# Fitting a nanobody to an acidic, partly greasy protease surface

How can one binder satisfy carboxylates, hydrophobic side chains and an exposed strand backbone at once? This site on a Zn-dependent protease with an MMP-like domain, from Actinomycetota, presents all three. Covering its nonpolar surface is favorable, but any polar group stripped of water needs a new partner.

Target sequence: MCPQRFDELVSDALDLVPDELAKAMDNVVVLVADRNAEEPELLGLYEGIALTERDSWYAAGSLPDTITIYRGALLDTCDTEAQVVEEVAITVIHEIAHHFGIDDERLHDLGWG

Starting nanobody: ELQLVESGGGLVQAGGSLTVSCAASGFTFSDYGMHWSRQAPGKERELVATIISIGITYYADTVKGRFTISRDNAKNTLYLQMNSLKPEDTAMYYCARREPKWWGKFYWGQGTQVTVSG

Computed backbone of the complex, before any changes:
């Protein structure tokens, strides 16, 4: 799968994120990398900068939170484009849920279980 | 220039049907997921339906079973078929496409008004 097509499928997956979660996360950038160096099987990683560091001019122009999607790890386990979309969506939603303390019951109420 | 132009809105009686459409230009329509959102006076914008580039669809619970999102990639057009309309469906309806890399940000059209009289 070429990198451009993978990026399009990531965009599809982001379009499936429940609106309630998407509104809460409007300053989040999604990045694509091949693999996490420390955990090569990791599918995604949420990283954020504390608000106090933001207020201290730590990064000129203010850096957003990021979610990195690991293409190599995802393609190891996916055979179809639909599987890529589904797995990326699950990865993104679970990274958000764990970061913000959203439990599985709430995810089920949003249509993701 | 990216443009999204909604049309087909109007006044319809409760229980009736209406199709709204969105003409898209300025980007490769078939590569992107598309959305319908709506906003009633005094309320927050609500996501109504989504169709992604590979054809999978999702609906808000408030419209599931009554509304159908579809697209015609050859015509760069997005559709929303609305059946069994209720007064609560009265809103400005917006076509939307996600901004790349910025989660939760969208490009919006100007909207088309749908008014459902009881």
């Amino acid at each position: 799968m070429c990198p451009q097509r993978f990026d399009e499928l990531v965009s599809d997956a982001l379009d499936l994120v429940p609106d309630e979660l998407a509104k809460a996360m409007d300053n989040v950038v999604v990045l694509v990398a091949d693999r996490n160096a420390e955990e090569p099987e990791l599918l995604g990683l949420y990283e954020g900068i504390a608000l106090t560091e933001r207020d201290s001019w730590y990064a000129a122009g203010s850096l957003p939170d990021t979610i990195t999607i690991y293409r190599g790890a995802l393609l190891d386990t996916c055979d179809t484009e639909a599987q890529v979309v589904e797995e990326v969506a699950i990865t993104v939603i679970h990274e958000i849920a764990h970061h913000f303390g959203i439990d599985d019951e709430r995810l089920h109420d949003l249509g993701w279980g | 220039e990216l443009q999204l132009v909604e049309s087909g809105g109007g006044l319809v009686q409760a229980g009736g049907s209406l199709t709204v459409s969105c003409a898209a230009s300025g980007f490769t329509f078939s590569d992107y997921g598309m959305h319908w959102s709506r906003q009633a006076p005094g309320k927050e914008r609500e996501l109504v339906a989504t169709i992604i580039s590979i054809g999978i669809t999702y609906y808000a619970d408030t419209v599931k079973g009554r509304f159908t999102i579809s697209r015609d990639n050859a015509k760069n057009t997005l559709y929303l078929q609305m059946n069994s309309l209720k007064p609560e469906d009265t809103a400005m309806y917006y076509c939307a496409r996600r901004e790349p890399k910025w989660w939760g940000k969208f490009y919006w059209g100007q909207g088309t008004q749908v008014t459902v009289s009881g």

All structures and binding outcomes here are computed, and none is measured. Numbering runs sequentially along each chain rather than by an antibody scheme. Each step edits the running best binder, initially the starting nanobody.

## 1. S53R and Y58L

In CDR2, Ser53 hydrogen-bonds to target Asp12 through backbone and side chain, while Tyr58 has no steady partner. Do these edits improve binding?

Prediction: No, a regression. The variant cannot be placed reliably. Arginine may be too long to reproduce serine's bonds, but neither edit is tested alone.

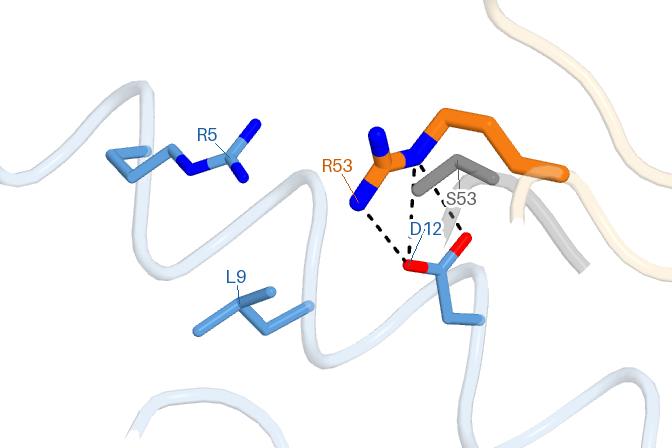
S53R near target Arg5, Leu9 and Asp12, with the old side chain gray, the new one orange and target residues blue. The close-ups each come from a single predicted structure, whose polar contacts are dashed; the description keeps to bonds found in a majority of the models.

## 2. Y58H and R98I

Tyr58 lacks a lasting contact. Arg98, in CDR3, forms a salt bridge with target Asp15, and both touches target Leu14 and bonds to its backbone. True or false: this variant and the running best bind about equally?

Prediction: False; the variant binds worse. Its position is uncertain, though losing the salt bridge is a plausible cost.

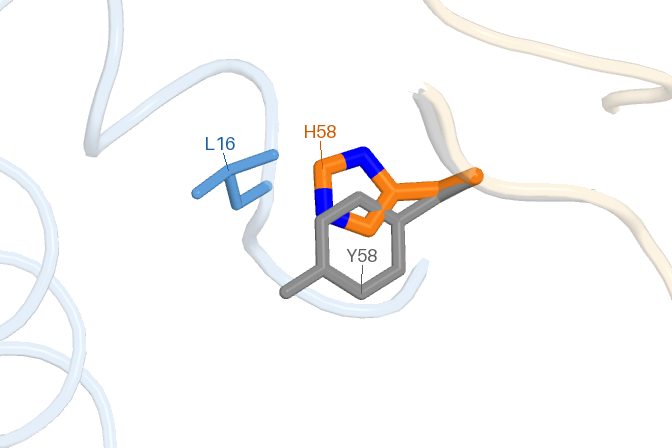
Y58H, overlaid on the earlier pose, beside target Leu16.

## 3. I52M

Ile52, in CDR2, rests against Asp12 and Leu16 on a target helix. Would the nanobody bind better or worse after I52M?

Prediction: Worse. No dependable pose emerges. Methionine is also hydrophobic, so isoleucine's compact, branched shape may matter.

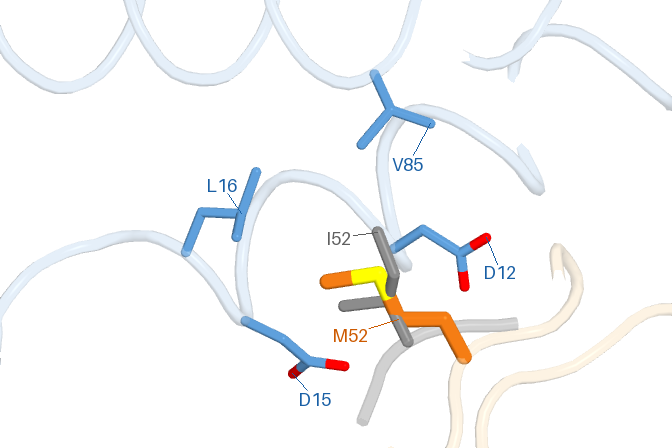
I52M among target Asp12, Asp15, Leu16 and Val85.

## 4. I52R and W103Y

Ile52 touches target Asp12 and Leu16. Trp103, in CDR3, fills a target pocket of Val17, Ala22, Met25, Val28, Ile67, Val92 and Ile96, pairing backbones with Val28. Does this variant bind better?

Prediction: No, it loses ground. The new contacts are unresolved. Both edits bring polar groups toward greasy surfaces, and either could be responsible.

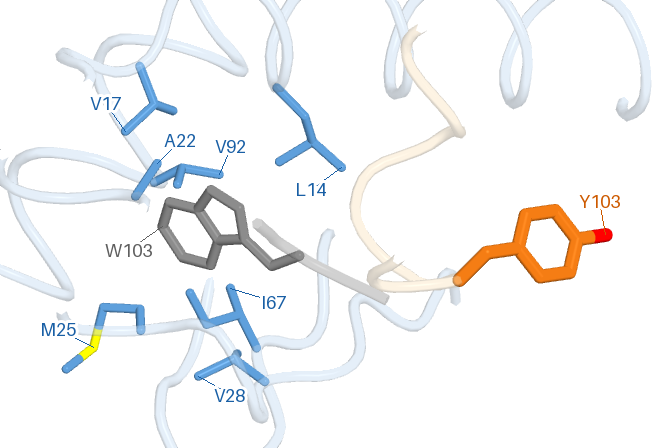
W103Y, superimposed on the earlier pose, among target Val17, Met25, Val28 and Val92.

## 5. G33N

The backbone of Gly33, in CDR1, hydrogen-bonds to target Asp15. Claim: G33N leaves binding about the same. True or false?

Prediction: False; binding weakens. The variant has no clear placement. With the backbone so near the target, there is probably little room for a side chain.

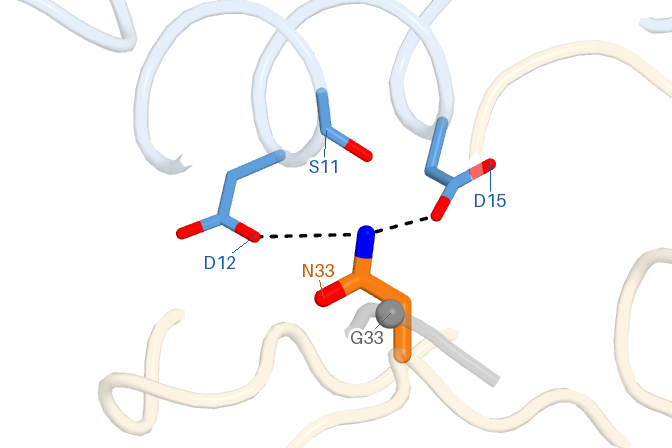
G33N beside target Ser11, Asp12 and Asp15.

## 6. I52K and W102F

Ile52 meets target Asp12 and Leu16, while Trp102, in CDR3, lies against target Val29 and Pro64. Would the nanobody bind better or worse after these edits?

Prediction: Worse. The complex is poorly defined. Lysine may pay for partly burying its charge, or phenylalanine may cover too little surface.

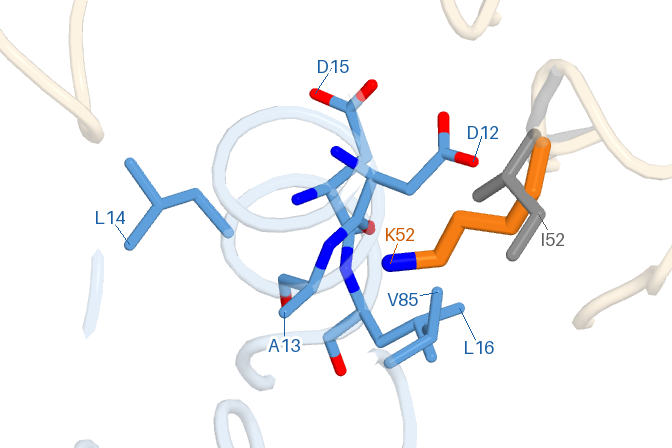
I52K, laid onto the earlier pose, near target Asp12, Asp15 and Leu16.

## 7. I52H

Ile52 offers a nonpolar face to target Asp12 and Leu16. Is histidine an improvement?

Prediction: No, a regression. No trustworthy contacts can be read, but a flat, polar ring seems a poor substitute for branched hydrocarbon.

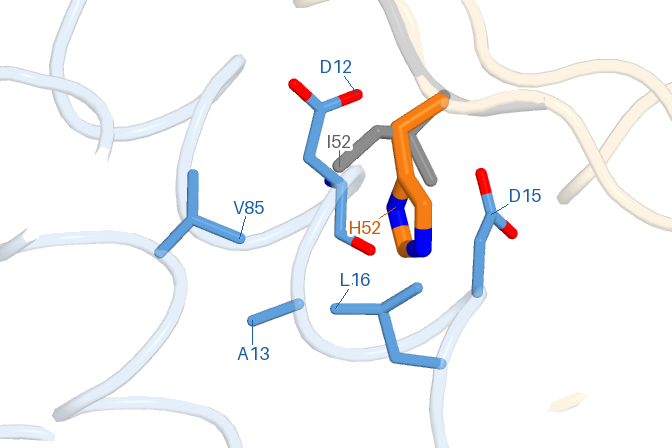
I52H, overlaid on the earlier pose, near target Asp12, Leu16 and Val85.

## 8. R98E

Arg98 contacts target Leu14 and pairs its charge with target Asp15. True or false: the R98E variant binds about as well as the running best?

Prediction: False; it binds less well. Although its pose is unsettled, the likely cause is attraction to the aspartate turning into repulsion.

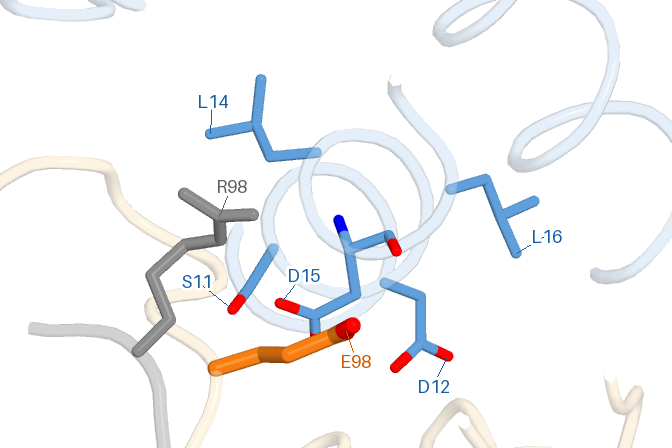
R98E, set on the earlier pose, near target Ser11, Leu14 and Asp15.

## 9. H35Y

His35, in CDR1, touches and hydrogen-bonds to target Asp15. With tyrosine in its place, would the nanobody bind better or worse?

Prediction: Worse, so the starting nanobody remains the running best. No convincing arrangement appears. Tyrosine can donate a hydrogen bond too, but its greater length may crowd the carboxylate.

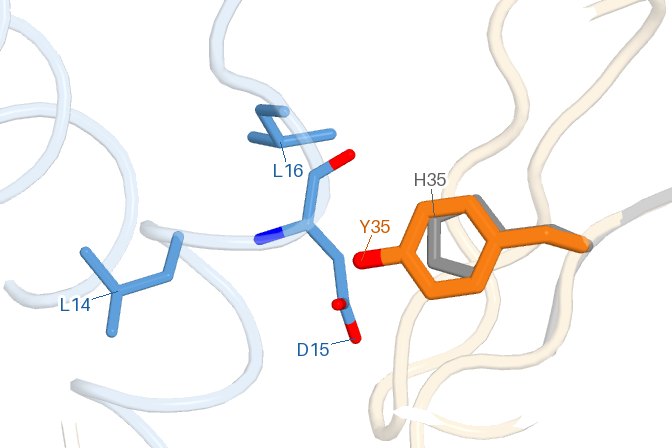
H35Y, superimposed on the earlier pose, beside target Leu14, Asp15 and Leu16.

## 10. D31I and K101L

Asp31, in CDR1, presses against the like-charged target Glu8. Lys101, in CDR3, pairs backbones with target Val30. Do these edits improve binding?

Prediction: Yes, an improvement, and both are carried forward. Ile31 touches target Glu8 without a charge conflict. Leu101 keeps the backbone bond and adds packing against target Val10 and Val30. Relieved repulsion, added nonpolar contact or both could account for the gain.

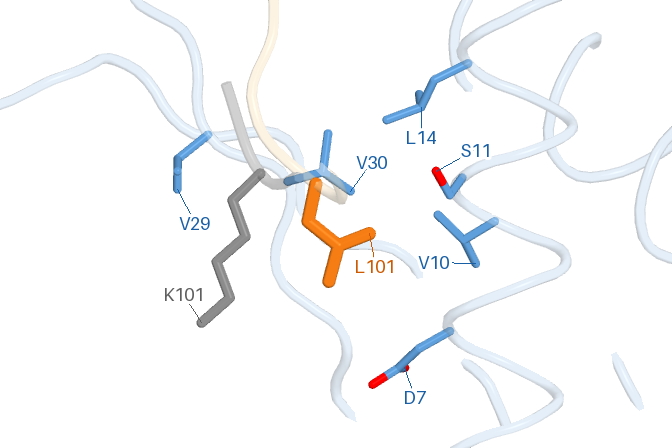
K101L near target Val10, Leu14 and Val30.

## 11. I52D and W103I

Ile52 lies against target Asp12 and Leu16. Trp103 occupies the hydrophobic pocket, here bonding to the backbones of target Ala22 and Val28. Claim: the variant and the running best bind about equally. True or false?

Prediction: False; the variant binds far worse. Its placement is unreliable. Aspartate probably repels the acidic helix, and isoleucine may reach too little of the pocket.

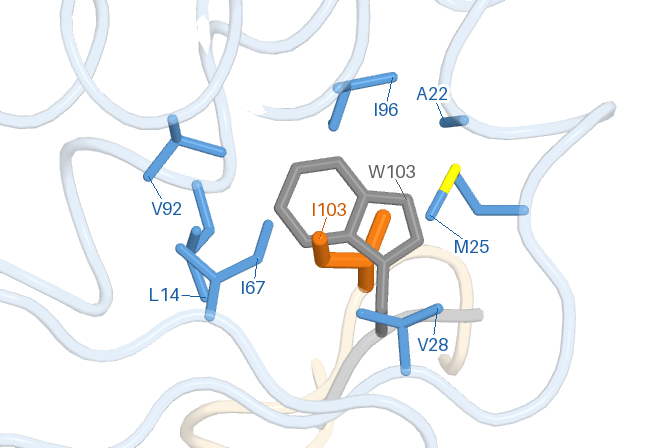
W103I among target Leu14, Met25, Val28, Val92 and Ile96.

## 12. T50Y and P100Y

Thr50, in CDR2, sits against target Asp15, and Pro100, in CDR3, only grazes target Ser11. Would the nanobody bind better or worse with tyrosine at both positions?

Prediction: Far worse. The geometry is left undetermined. One ring may crowd target Asp15, while losing proline may loosen CDR3.

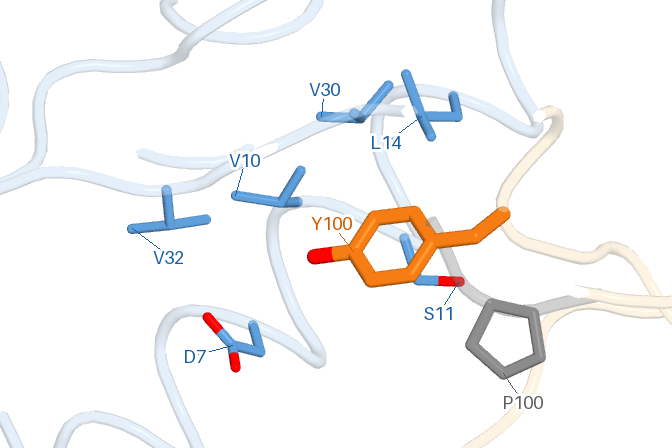
P100Y, overlaid on the earlier pose, near target Asp7, Val10 and Ser11.

## 13. I52S

Ile52 covers parts of target Asp12 and Leu16. Does serine improve binding?

Prediction: No, a large regression. No firm pose results. Serine presumably leaves a gap where isoleucine packs, which, alongside I52M and I52H, suggests a need for both shape and hydrophobicity.

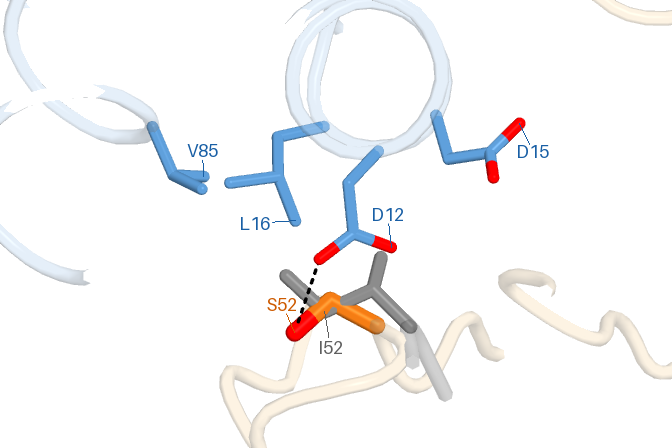
I52S among target Asp12, Asp15, Leu16 and Val85.

## 14. R98S

Arg98 now hydrogen-bonds to target Ser11, touches target Leu14 and forms its salt bridge with target Asp15. True or false: serine serves about equally well?

Prediction: False; the variant binds worse. Ser98 hydrogen-bonds to target Asp15, but arginine's other interactions vanish, and binder Trp103 loses its packing against target Val28. A neutral hydrogen bond seems insufficient compensation.

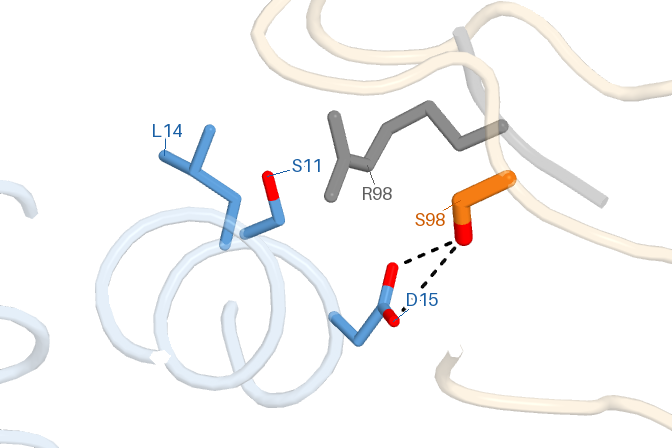
R98S beside target Ser11, Leu14 and Asp15.

## 15. I31S and Y58L

Ile31 leans on target Glu8, and Tyr58 still has no regular partner. Would binding be better or worse after these edits?

Prediction: Better, and both join the running best. Ser31 touches and hydrogen-bonds to target Glu8, and Leu58 reaches target Leu16, although binder Thr50 loses contact with target Asp15. Either new interaction may help. Since Y58L also appears in step 1, suspicion there shifts toward S53R, though the backgrounds differ.

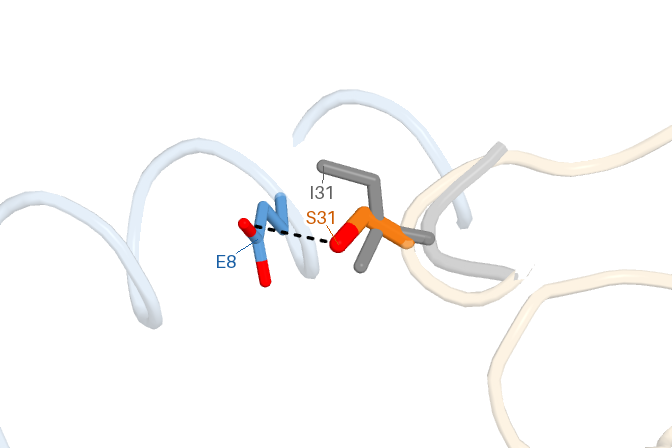
I31S beside target Glu8.

## 16. W103M

Trp103 now contacts target Leu14, Val17, Ala22, Met25, Val28, Val30, Val92 and Ile96, bonding to the backbones of Ala22 and Val28. Is methionine an improvement?

Prediction: Yes, binding improves, and the edit is kept. Met103 gives up target Ala22 and Ile96 but retains the rest. Binder Trp102 gains packing against target Asn27 and Val28, and binder Gly104 pairs backbones with target Met25. A long, flexible, nonpolar chain may fill the pocket while letting the loop settle closer.

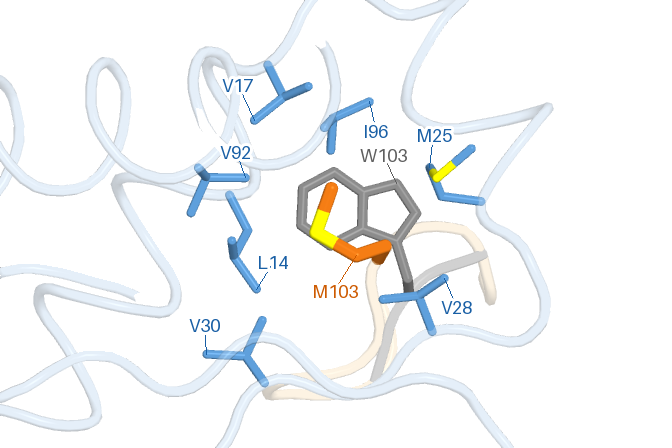
W103M among target Leu14, Val17, Met25, Val28, Val30 and Val92.

## 17. Y32V and G104N

Tyr32, in CDR1, brushes target Ser11 and Asp12, while Gly104, in CDR3, bonds to the backbone of target Met25. Claim: this variant and the running best bind about equally. True or false?

Prediction: True, about equally, and neither edit is kept. Val32 skims target Asp12. Asn104 trades the backbone bond for contact with target Ala22 and a hydrogen bond to target Asp26, while binder Arg45 loses its bond to target Lys23. Gains and losses may cancel.

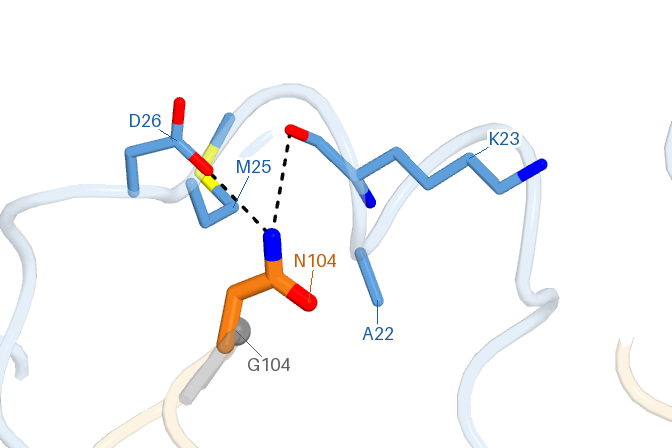
G104N near target Ala22, Lys23, Met25 and Asp26.

## 18. S53K and L101M

Ser53 hydrogen-bonds to target Asp12, and Leu101 pairs backbones with target Val30. After S53K and L101M, would the nanobody bind better or worse?

Prediction: Far worse. Lys53 forms a salt bridge with target Asp12, and Met101 keeps the backbone bond while touching target Val10. However, the hydrogen bonds from binder positions 53 and 54 to target Asp12 disappear, and binder Ser31 leaves target Glu8. Lysine may disrupt this close network, though its effect is not isolated.

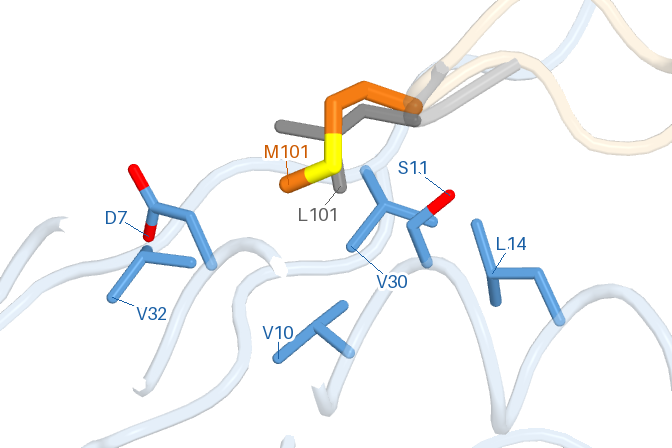
L101M near target Val10, Leu14 and Val30.

## 19. S31F and I52D

Ser31 hydrogen-bonds to target Glu8, and Ile52 rests on target Asp12 and Leu16. Does this variant improve binding?

Prediction: No, a large regression. No credible pose is found. Phenylalanine cannot supply serine's hydrogen bond, and aspartate likely meets repulsion from the target's carboxylates.

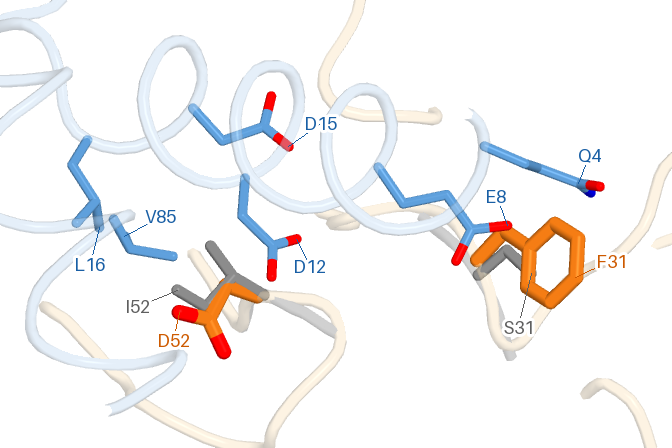
I52D and S31F, laid onto the earlier pose, near target Glu8, Asp12, Asp15 and Leu16.

## The resulting design

The overall best is the variant from step 16: ELQLVESGGGLVQAGGSLTVSCAASGFTFSSYGMHWSRQAPGKERELVATIISIGITLYADTVKGRFTISRDNAKNTLYLQMNSLKPEDTAMYYCARREPLWMGKFYWGQGTQVTVSG

It carries D31S, Y58L, K101L and W103M and is predicted to bind far better than the start, with moderate confidence in its modelled interface.

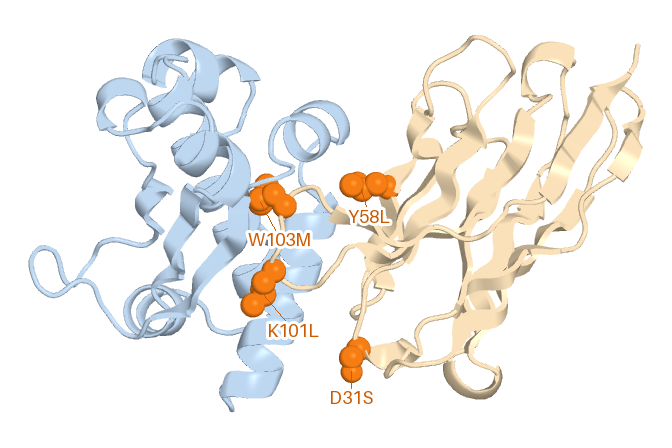
The whole final complex, with the target pale blue, the binder pale orange and side chains that differ from the start as orange spheres.

## What this target wants

Along the acidic helix, the predictions favor closely fitted polar partners: binder Ser31 for target Glu8, binder Ser53 and the Ile54 backbone for target Asp12, and binder His35 and Arg98 for target Asp15. Beside target Leu16 they favor branched hydrocarbon, with binder Ile52 outranking every replacement tried and Leu58 adding contact.

At the target's strand, the favored binder pairs the backbones of Leu101 and Met103 with target Val30 and Val28, and lays Trp102 across target Val29 and Pro64. In the neighboring pocket, flexible methionine is preferred to tryptophan.

The predictions argue against acidic residues facing the helix, bulkier side chains at binder positions 33 and 35, and polar ones at 52. Paired edits also cast doubt on tyrosine at binder positions 50 and 100, tyrosine or isoleucine at 103, and long cations at 53, even where a salt bridge can form.